# Fitting an antibody to a glycine-rich turn of a molybdenum-binding protein

A turn rich in glycine offers a binder few side chains to grip. At this site on a bacterial molybdenum-binding protein, such a turn lies beside strands that mix hydrophobic, polar and positively charged side chains, and near a helix bearing a negative charge. The chemical problem for an antibody Fv was to accommodate all of these in a small area.

Target sequence: MKHGARNDIPAEVIEIKRGGVMAQVTVRLKGTDYRMSSVMTLDSLSELELKEGSEVHVLAKAVNVLLVKP

Starting Fv: VH: EVQLVQSGAEVKKPGASVKVSCKASGYTFTDYFYHWVRQAPGQGLEWIGGISSSSGIAIYRRKFQGRVTMTADTSTSTVYMELSSLRSEDTAVYYCARWDGYGLQYWGQGTLVTVSS VL: DVQVTQSPSSLSASVGDRVTITCRSSQSVDDDNPYSSISWYLHKPGKAPQLLIYEISNRASGVPDRFSGSGSGTDFTLTISSLQPEDFATYYCMQTDSETLTFGQGTKVEIK

Co-folded model of the target and the binder:
């Protein structure tokens, strides 16, 4: 798949929590123990055909990545 | 024990705003989605909108779009609903509820908001 | 915009009666929206609503088996097989779809 986002990380869906009209999808980043979550409408969840175990890519535009120094 | 405790009753004038709080306890606040439902006198239940506590993303019923704002404060485990430009027909008991897998399983006690001149 | 209509708006019944409440949606609960479904709630004055039935026919935890739900497409039913004194309340169906939660207008079940 081609896209304009600078950050493209392969991941696996490990949990889908439905919240009525939306869902939170949690993924594990491939090759790591780190997790990320995405919140989406149920329409989006259905269109992507996501299930636990689905292979996905986490895409983020650079402007949306916040860095904080501890 | 899952508890949702709402702020107390409010009396407002038309044109004002009201902000109702719903404090969660007994579980991990950020694992869940919260919804607001109201019941006007003599009327049925009406869904207002829902919010993801972890992201702060909310979806509102179209009727309320532009007048309602829902927020979540993870530091206090509290969700809020603010309704602006109040009208007399906004007089209702407002409930917060936690979505629990398949439905609205846990509810707050309700907050009466009265809008009168 | 989904419209959900319950029938009847109210009914009078006696303890032990079989009560049937219907719910009709303006949009079908079908395979094209796998997250669309129907649930049922009980509401008594001065108390918060209580979830009874989710996903058409599943009883929520702690709900007695005299409550059952059924239906498909646009037409759904809540049945109380033998009405008990604590069952006098207003009942709401709710349709969940990808954009909204929509309650029916309610059915008040009163003692005859």
């Amino acid at each position: 798949m081609k896209h304009g986002a600078r950050n493209d990380i392969p991941a696996e869906v490990i949990e889908i929590k439905r919240g009525g009209v939306m869902a939170q999808v949690t993924v594990r980043l491939k090759g790591t123990d780190y997790r990320m979550s995405s919140v989406m409408t149920l329409d989006s969840l259905s269109e992507l055909e996501l299930k636990e175990g689905s292979e996905v890519h986490v895409l983020a535009k650079a402007v949306n990545v916040l860095l904080v120094k501890p | 024990e899952v508890q949702l405790v709402q702020s107390g009753a409010e009396v407002k004038k038309p044109g004002a705003s009201v902000k109702v709080s719903c404090k969660a306890s007994g579980y991990t606040f950020t694992d869940y989605f919260y919804h607001w439902v109201r019941q006007a006198p003599g009327q049925g239940l009406e869904w207002i909108g829902g919010i993801s506590s972890s992201s702060g993303i909310a979806i509102y019923r179209r009727k309320f779009q532009g007048r309602v704002t829902m927020t979540a404060d993870t530091s206090t485990s509290t969700v809020y609903m603010e309704l602006s430009s109040l009208r007399s027909e906004d007089t209702a008991v407002y409930y917060c509820a936690r979505w629990d897998g398949y439905g609205l399983q846990y509810w707050g006690q309700g907050t009466l908001v009265t809008v009168s001149s | 915009d989904v419209q959900v209509t319950q029938s009847p708006s109210s009914l009078s019944a006696s303890v032990g009666d079989r009560v049937t409440i219907t719910c009709r949606s303006s949009q079908s609960v079908d395979d094209d929206n796998p997250y669309s479904s129907i649930s049922w709630y009980l509401h008594k004055p001065g108390k918060a609503p209580q979830l009874l039935i989710y996903e058409i026919s599943n009883r929520a935890s702690g709900v007695p088996d005299r409550f059952s739900g059924s239906g498909s497409g646009t037409d759904f039913t809540l049945t109380i097989s033998s009405l008990q004194p604590e069952d006098f309340a207003t009942y709401y169906c709710m349709q969940t779809d990808s954009e909204t939660l929509t309650f029916g207008q309610g059915t008040k079940v009163e003692i005859k």

Antibody residues are marked HC (heavy chain) or LC (light chain), and unmarked residues belong to the target. Numbering runs sequentially along each chain and follows no antibody scheme. Nothing here was measured: the structures were computed, and every effect on binding was judged from a structure prediction model's assessment of the interface. Each round altered the current lead, meaning the best design up to then, and was compared with it.

## The helix and the turn

Round 1 made the swap LC Tyr35Thr in CDR-L1, which was predicted to be neutral. The tyrosine had rested against Arg18 and the helix residues Leu42, Leu45 and Ser46, whereas the small threonine reached only Leu42. The ring's broader coverage therefore seemed to add little. The starting design remained the current lead.

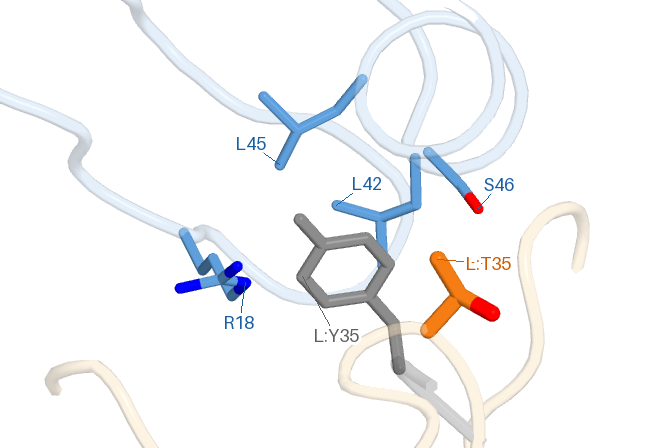
LC Tyr35Thr, with the old side chain in gray, the new one in orange, and target residues Arg18, Leu42, Leu45 and Ser46 in blue. These views use one predicted model apiece and draw its polar contacts as dashes; the description keeps to bonds found in a majority of the models.

With HC Trp99Leu in CDR-H3, the round 2 variant was predicted to bind more weakly and was set aside. The tryptophan had lain against Gly19 and Gly20 in the turn. The variant could not be placed on the target reliably, so its contacts were unknown. Glycine leaves the backbone exposed, and a flat indole plausibly covered that surface better than a branched leucine could.

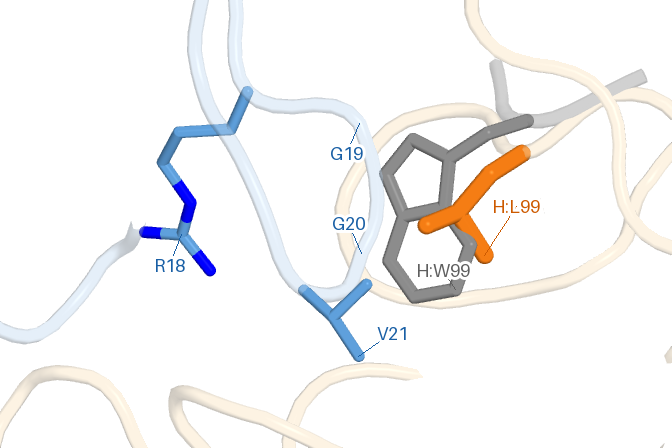
HC Trp99Leu, with the variant overlaid on the earlier design's pose, beside target Arg18, Gly19, Gly20 and Val21.

## Around Lys17 and Gln24

Round 3 introduced HC Tyr32Asp in CDR-H1, and the variant was predicted to bind far more tightly. The tyrosine had made no lasting contact with the target. The aspartate formed a salt bridge with Lys17, and neighboring HC Asp31 gained a hydrogen bond to Gln24. A carboxylate suits a nearby lysine, but a swap also takes something away, and losing the bulky ring may itself have helped the loop settle. This variant became the current lead.

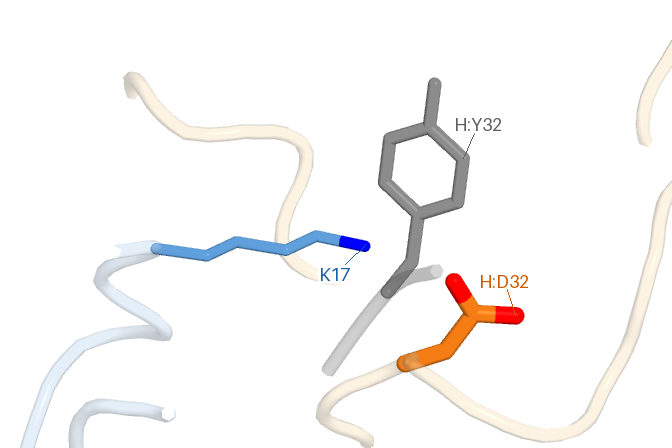
HC Tyr32Asp beside target Lys17.

HC Ser52His, in CDR-H2, was predicted to be beneficial in round 4. The serine had touched Val39; the histidine kept that contact and also hydrogen-bonded to Gln24. Meanwhile HC Asp31 and HC Ser54 lost their hydrogen bonds to Gln24, and HC Ser55 left Val39. An imidazole can both cover a hydrophobic side chain and pair with an amide, which may have outweighed those losses. The swap was carried forward.

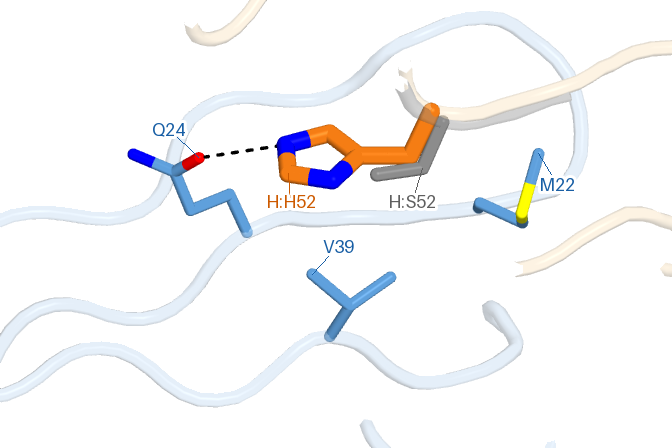
HC Ser52His with target Met22, Gln24 and Val39.

Round 5 combined HC Asp31Gly, HC His52Ser and HC Asp100Glu, giving a variant predicted to bind far more weakly. HC Gly31 kept the backbone hydrogen bond to Lys17 but no longer touched Gln24. HC Ser52 stayed against Val39 without bonding to Gln24, while HC Ser54 and HC Ser55 regained their earlier contacts. HC position 100, in CDR-H3, had no stable target contact with either acid. Thinner coverage of Gln24 and a more flexible CDR-H1 were plausible causes, though no single swap could be blamed. None was kept.

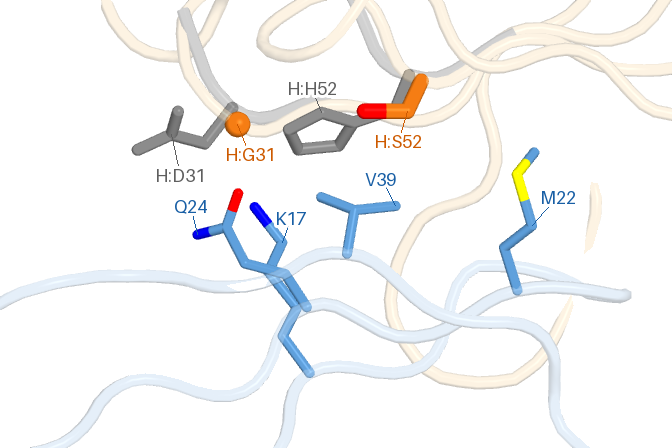
HC His52Ser and HC Asp31Gly with target Lys17, Met22, Gln24 and Val39.

## The face of the strands

Together, HC Phe33His, HC Ile59Leu and LC Ser98Asn were predicted to be deleterious in round 6. HC Phe33, in CDR-H1, had spanned Lys17, Arg18, Gly19, Met22, Ala23 and Gln24, bridging the strands on both sides of the turn. The smaller, more polar histidine retained only Gly19, Met22 and Ala23. In CDR-H2, HC Leu59 kept Val21 and Met22 but lost Thr41. In CDR-L3, LC Asn98 preserved the serine's contacts with Leu42 and Asp43, including the hydrogen bond to the latter. Reduced heavy-chain packing was a likely but unproven cause, and the current lead stood.

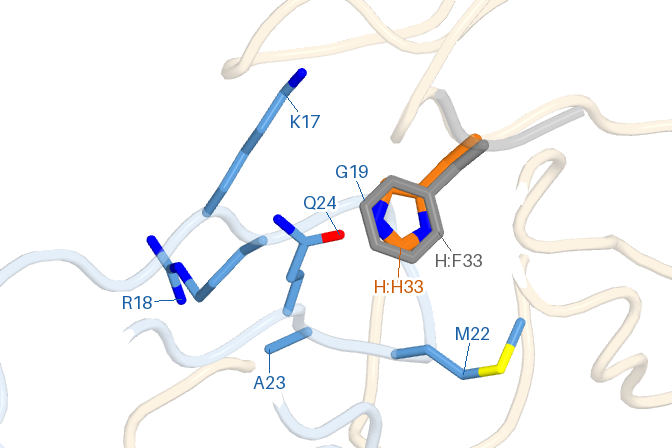
HC Phe33His with target Lys17, Arg18, Gly19, Met22, Ala23 and Gln24.

Round 7 brought HC Ile57Leu, HC Asp100Glu and LC Thr96Asp, and this variant was predicted to bind more tightly. In CDR-H2, HC Ile57 had met only Val39, whereas leucine, which branches farther from the backbone, also reached Met22 and Met40. HC Glu100 again made no stable contact, and LC Asp96 in CDR-L3 gave up the threonine's contact with Gly20.

Elsewhere, HC His35 picked up Gly20 and HC Ser55 returned to Val39, while LC Leu101 drew back from Gly20 and Val21. Fuller burial of the hydrophobic patch was a reasonable explanation, but the swaps were not tested separately. All three entered the current lead.

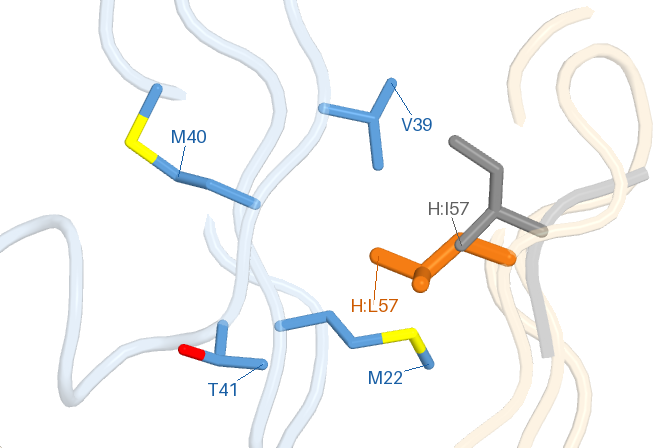
HC Ile57Leu with target Met22, Val39, Met40 and Thr41.

In round 8, HC Phe33Trp was predicted to be deleterious and was not retained. The indole kept most of the phenylalanine's contacts and added Val39, but lost Lys17. The larger ring may have sat less comfortably across the strands, despite its extra surface.

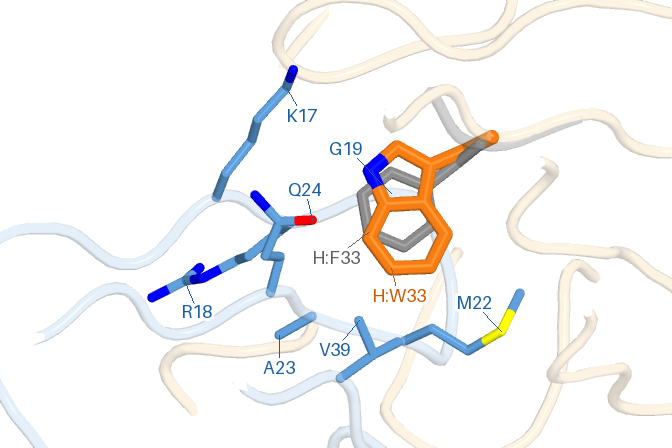
HC Phe33Trp with target Lys17, Arg18, Gly19, Met22, Ala23, Gln24 and Val39.

The round 9 variant, carrying HC Phe33Leu, HC Ser55Glu and HC Leu57Tyr, was predicted to bind far more weakly. HC Leu33 reached only Gly19 and Met22. HC Glu55 touched Val39 as the serine had, though it put a charge beside a hydrophobic group. HC Tyr57 kept Val39 but exchanged Met22 and Met40 for Thr41. Poorer packing from both CDR-H1 and CDR-H2 may have added up to the large drop. The set was discarded.

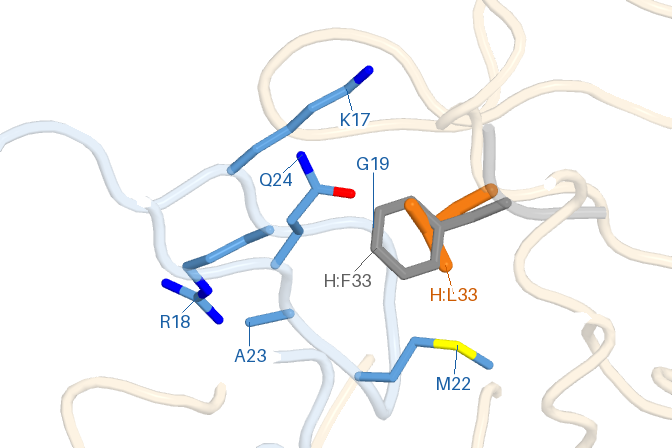
HC Phe33Leu beside target Lys17, Arg18, Gly19, Met22, Ala23 and Gln24.

Round 10 joined HC Phe33Tyr with LC Pro34Ala and LC Tyr35Trp, a combination predicted to be deleterious. HC Tyr33 lay against Arg18, Gly19, Met22 and Ala23 and hydrogen-bonded to the backbone at Lys17 and Gln24. LC Ala34 lost the proline's glancing contact with Arg18, while LC Trp35 kept Arg18, Leu42 and Leu45 and hydrogen-bonded to Ser46. These contacts did not readily explain the decline, although polar groups must shed water to form new bonds and may not recover that cost. The current lead was unchanged.

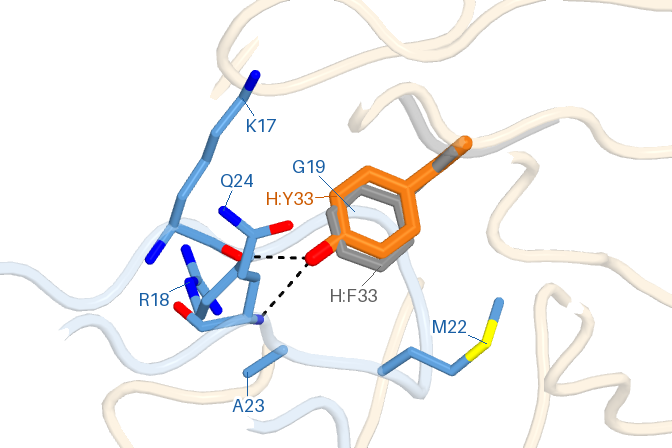
HC Phe33Tyr near target Lys17, Arg18, Gly19, Met22, Ala23 and Gln24.

With HC Phe33Ile alone, the Fv in round 11 was predicted to bind more weakly. Of the ring's partners, isoleucine held only Gly19 and Met22, and HC Leu57 also lost Met22. Hydrophobicity by itself seemed insufficient here, with the reach and flatness of the ring probably mattering too. HC Phe33 stayed.

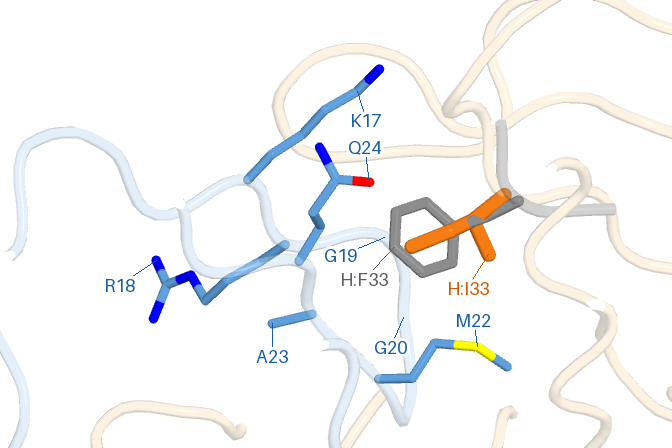
HC Phe33Ile with target Lys17, Arg18, Gly19, Gly20, Met22, Ala23 and Gln24.

## The polar edges and the tip of the turn

LC Glu99Met, in CDR-L3, was predicted to leave binding about the same in round 12. The glutamate had sat close to the like charge of Asp43, and the uncharged methionine only grazed Val21 and Asp43. Any repulsion was perhaps mild, as it often is where water screens the charges. The glutamate remained.

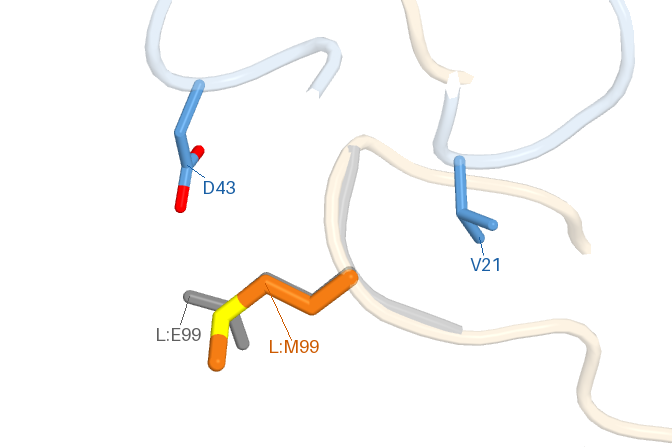
LC Glu99Met with target Val21 and Asp43.

Round 13 made HC Asp32Ala, which was predicted to be neutral. The salt bridge to Lys17 disappeared, and alanine made no lasting contact in its place. This suggested that the large gain in round 3 owed more to removing tyrosine than to adding a charge, although the surrounding design had since changed. The current lead kept its aspartate.

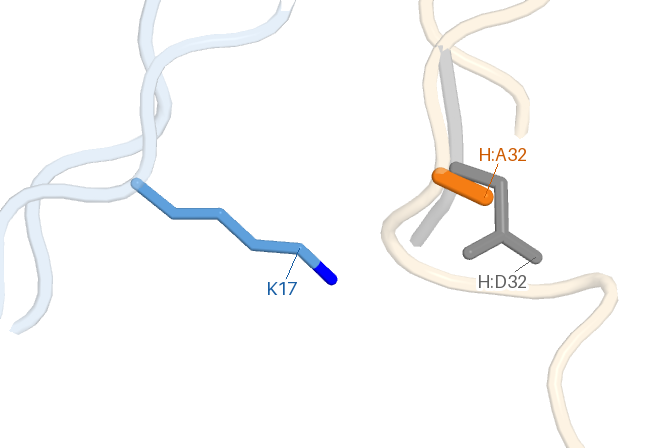
HC Asp32Ala beside target Lys17.

In round 14, LC Leu101Trp in CDR-L3 was predicted to be deleterious. The leucine had only brushed Gly20 and Val21, whereas the tryptophan pressed against both, and HC Trp99 gained a hydrogen bond to the Arg18 backbone. The added contacts did not account for the outcome; crowding at the tip of the turn was one possibility. The swap was dropped.

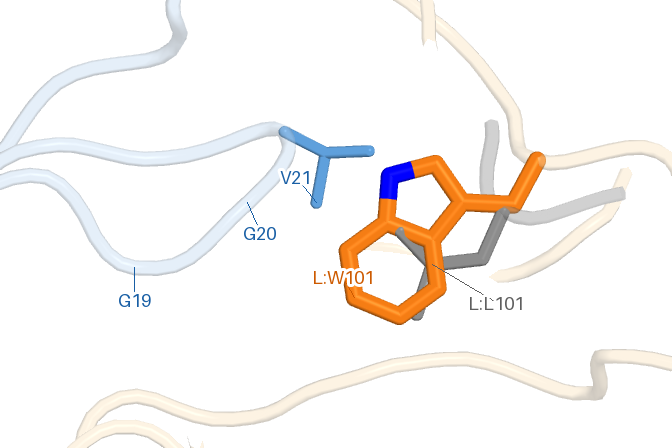
LC Leu101Trp with target Gly19, Gly20 and Val21.

Round 15 tried HC Asp31Glu, and the variant was predicted to bind about as tightly as the current lead. Both acids touched Gln24 and made a backbone hydrogen bond to Lys17, and the longer glutamate also hydrogen-bonded to Gln24. The cost of ordering a more flexible side chain may have offset that bond. The swap was not adopted.

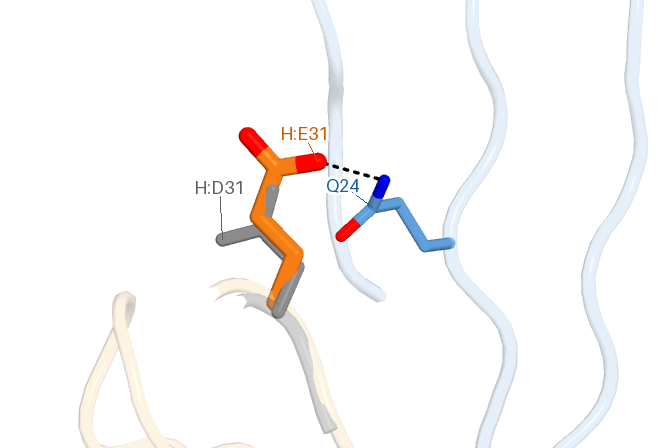
HC Asp31Glu beside target Gln24.

## The interface as a whole

The best design overall was that of round 7, which was predicted to bind far more tightly than the start and had a confidently modelled interface. It carried HC Tyr32Asp, HC Ser52His, HC Ile57Leu, HC Asp100Glu and LC Thr96Asp.

Final Fv: VH: EVQLVQSGAEVKKPGASVKVSCKASGYTFTDDFYHWVRQAPGQGLEWIGGIHSSSGLAIYRRKFQGRVTMTADTSTSTVYMELSSLRSEDTAVYYCARWEGYGLQYWGQGTLVTVSS VL: DVQVTQSPSSLSASVGDRVTITCRSSQSVDDDNPYSSISWYLHKPGKAPQLLIYEISNRASGVPDRFSGSGSGTDFTLTISSLQPEDFATYYCMQDDSETLTFGQGTKVEIK

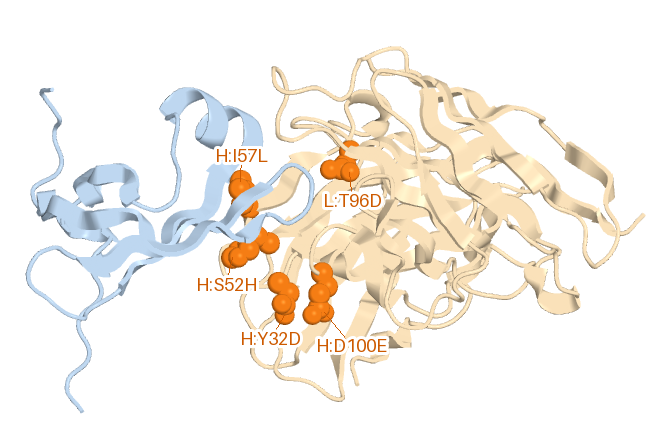
The whole final complex, with the target in pale blue, the binder in pale orange and the side chains that differ from the start as orange spheres.

The predictions favored an interface carried mainly by the heavy chain, with flat rings over the turn and strands: tryptophan at HC 99 against Gly19 and Gly20, and phenylalanine at HC 33 between Lys17 and Gln24. They also favored histidine at HC 52 to meet Gln24 and Val39, and a small residue at HC 32, where charge appeared optional. Leucine at HC 57 seemed to suit the patch of Met22, Val39 and Met40, though that evidence came only from combined swaps.

HC 31, LC 35 and LC 99 each tolerated a single swap without predicted gain. The changes to avoid were any of the tested replacements for HC Phe33, leucine at HC 99, tyrosine at HC 32 and tryptophan at LC 101. Across this site, the predictions favored side chains of fitting size and shape more consistently than added hydrogen bonds or matched charges.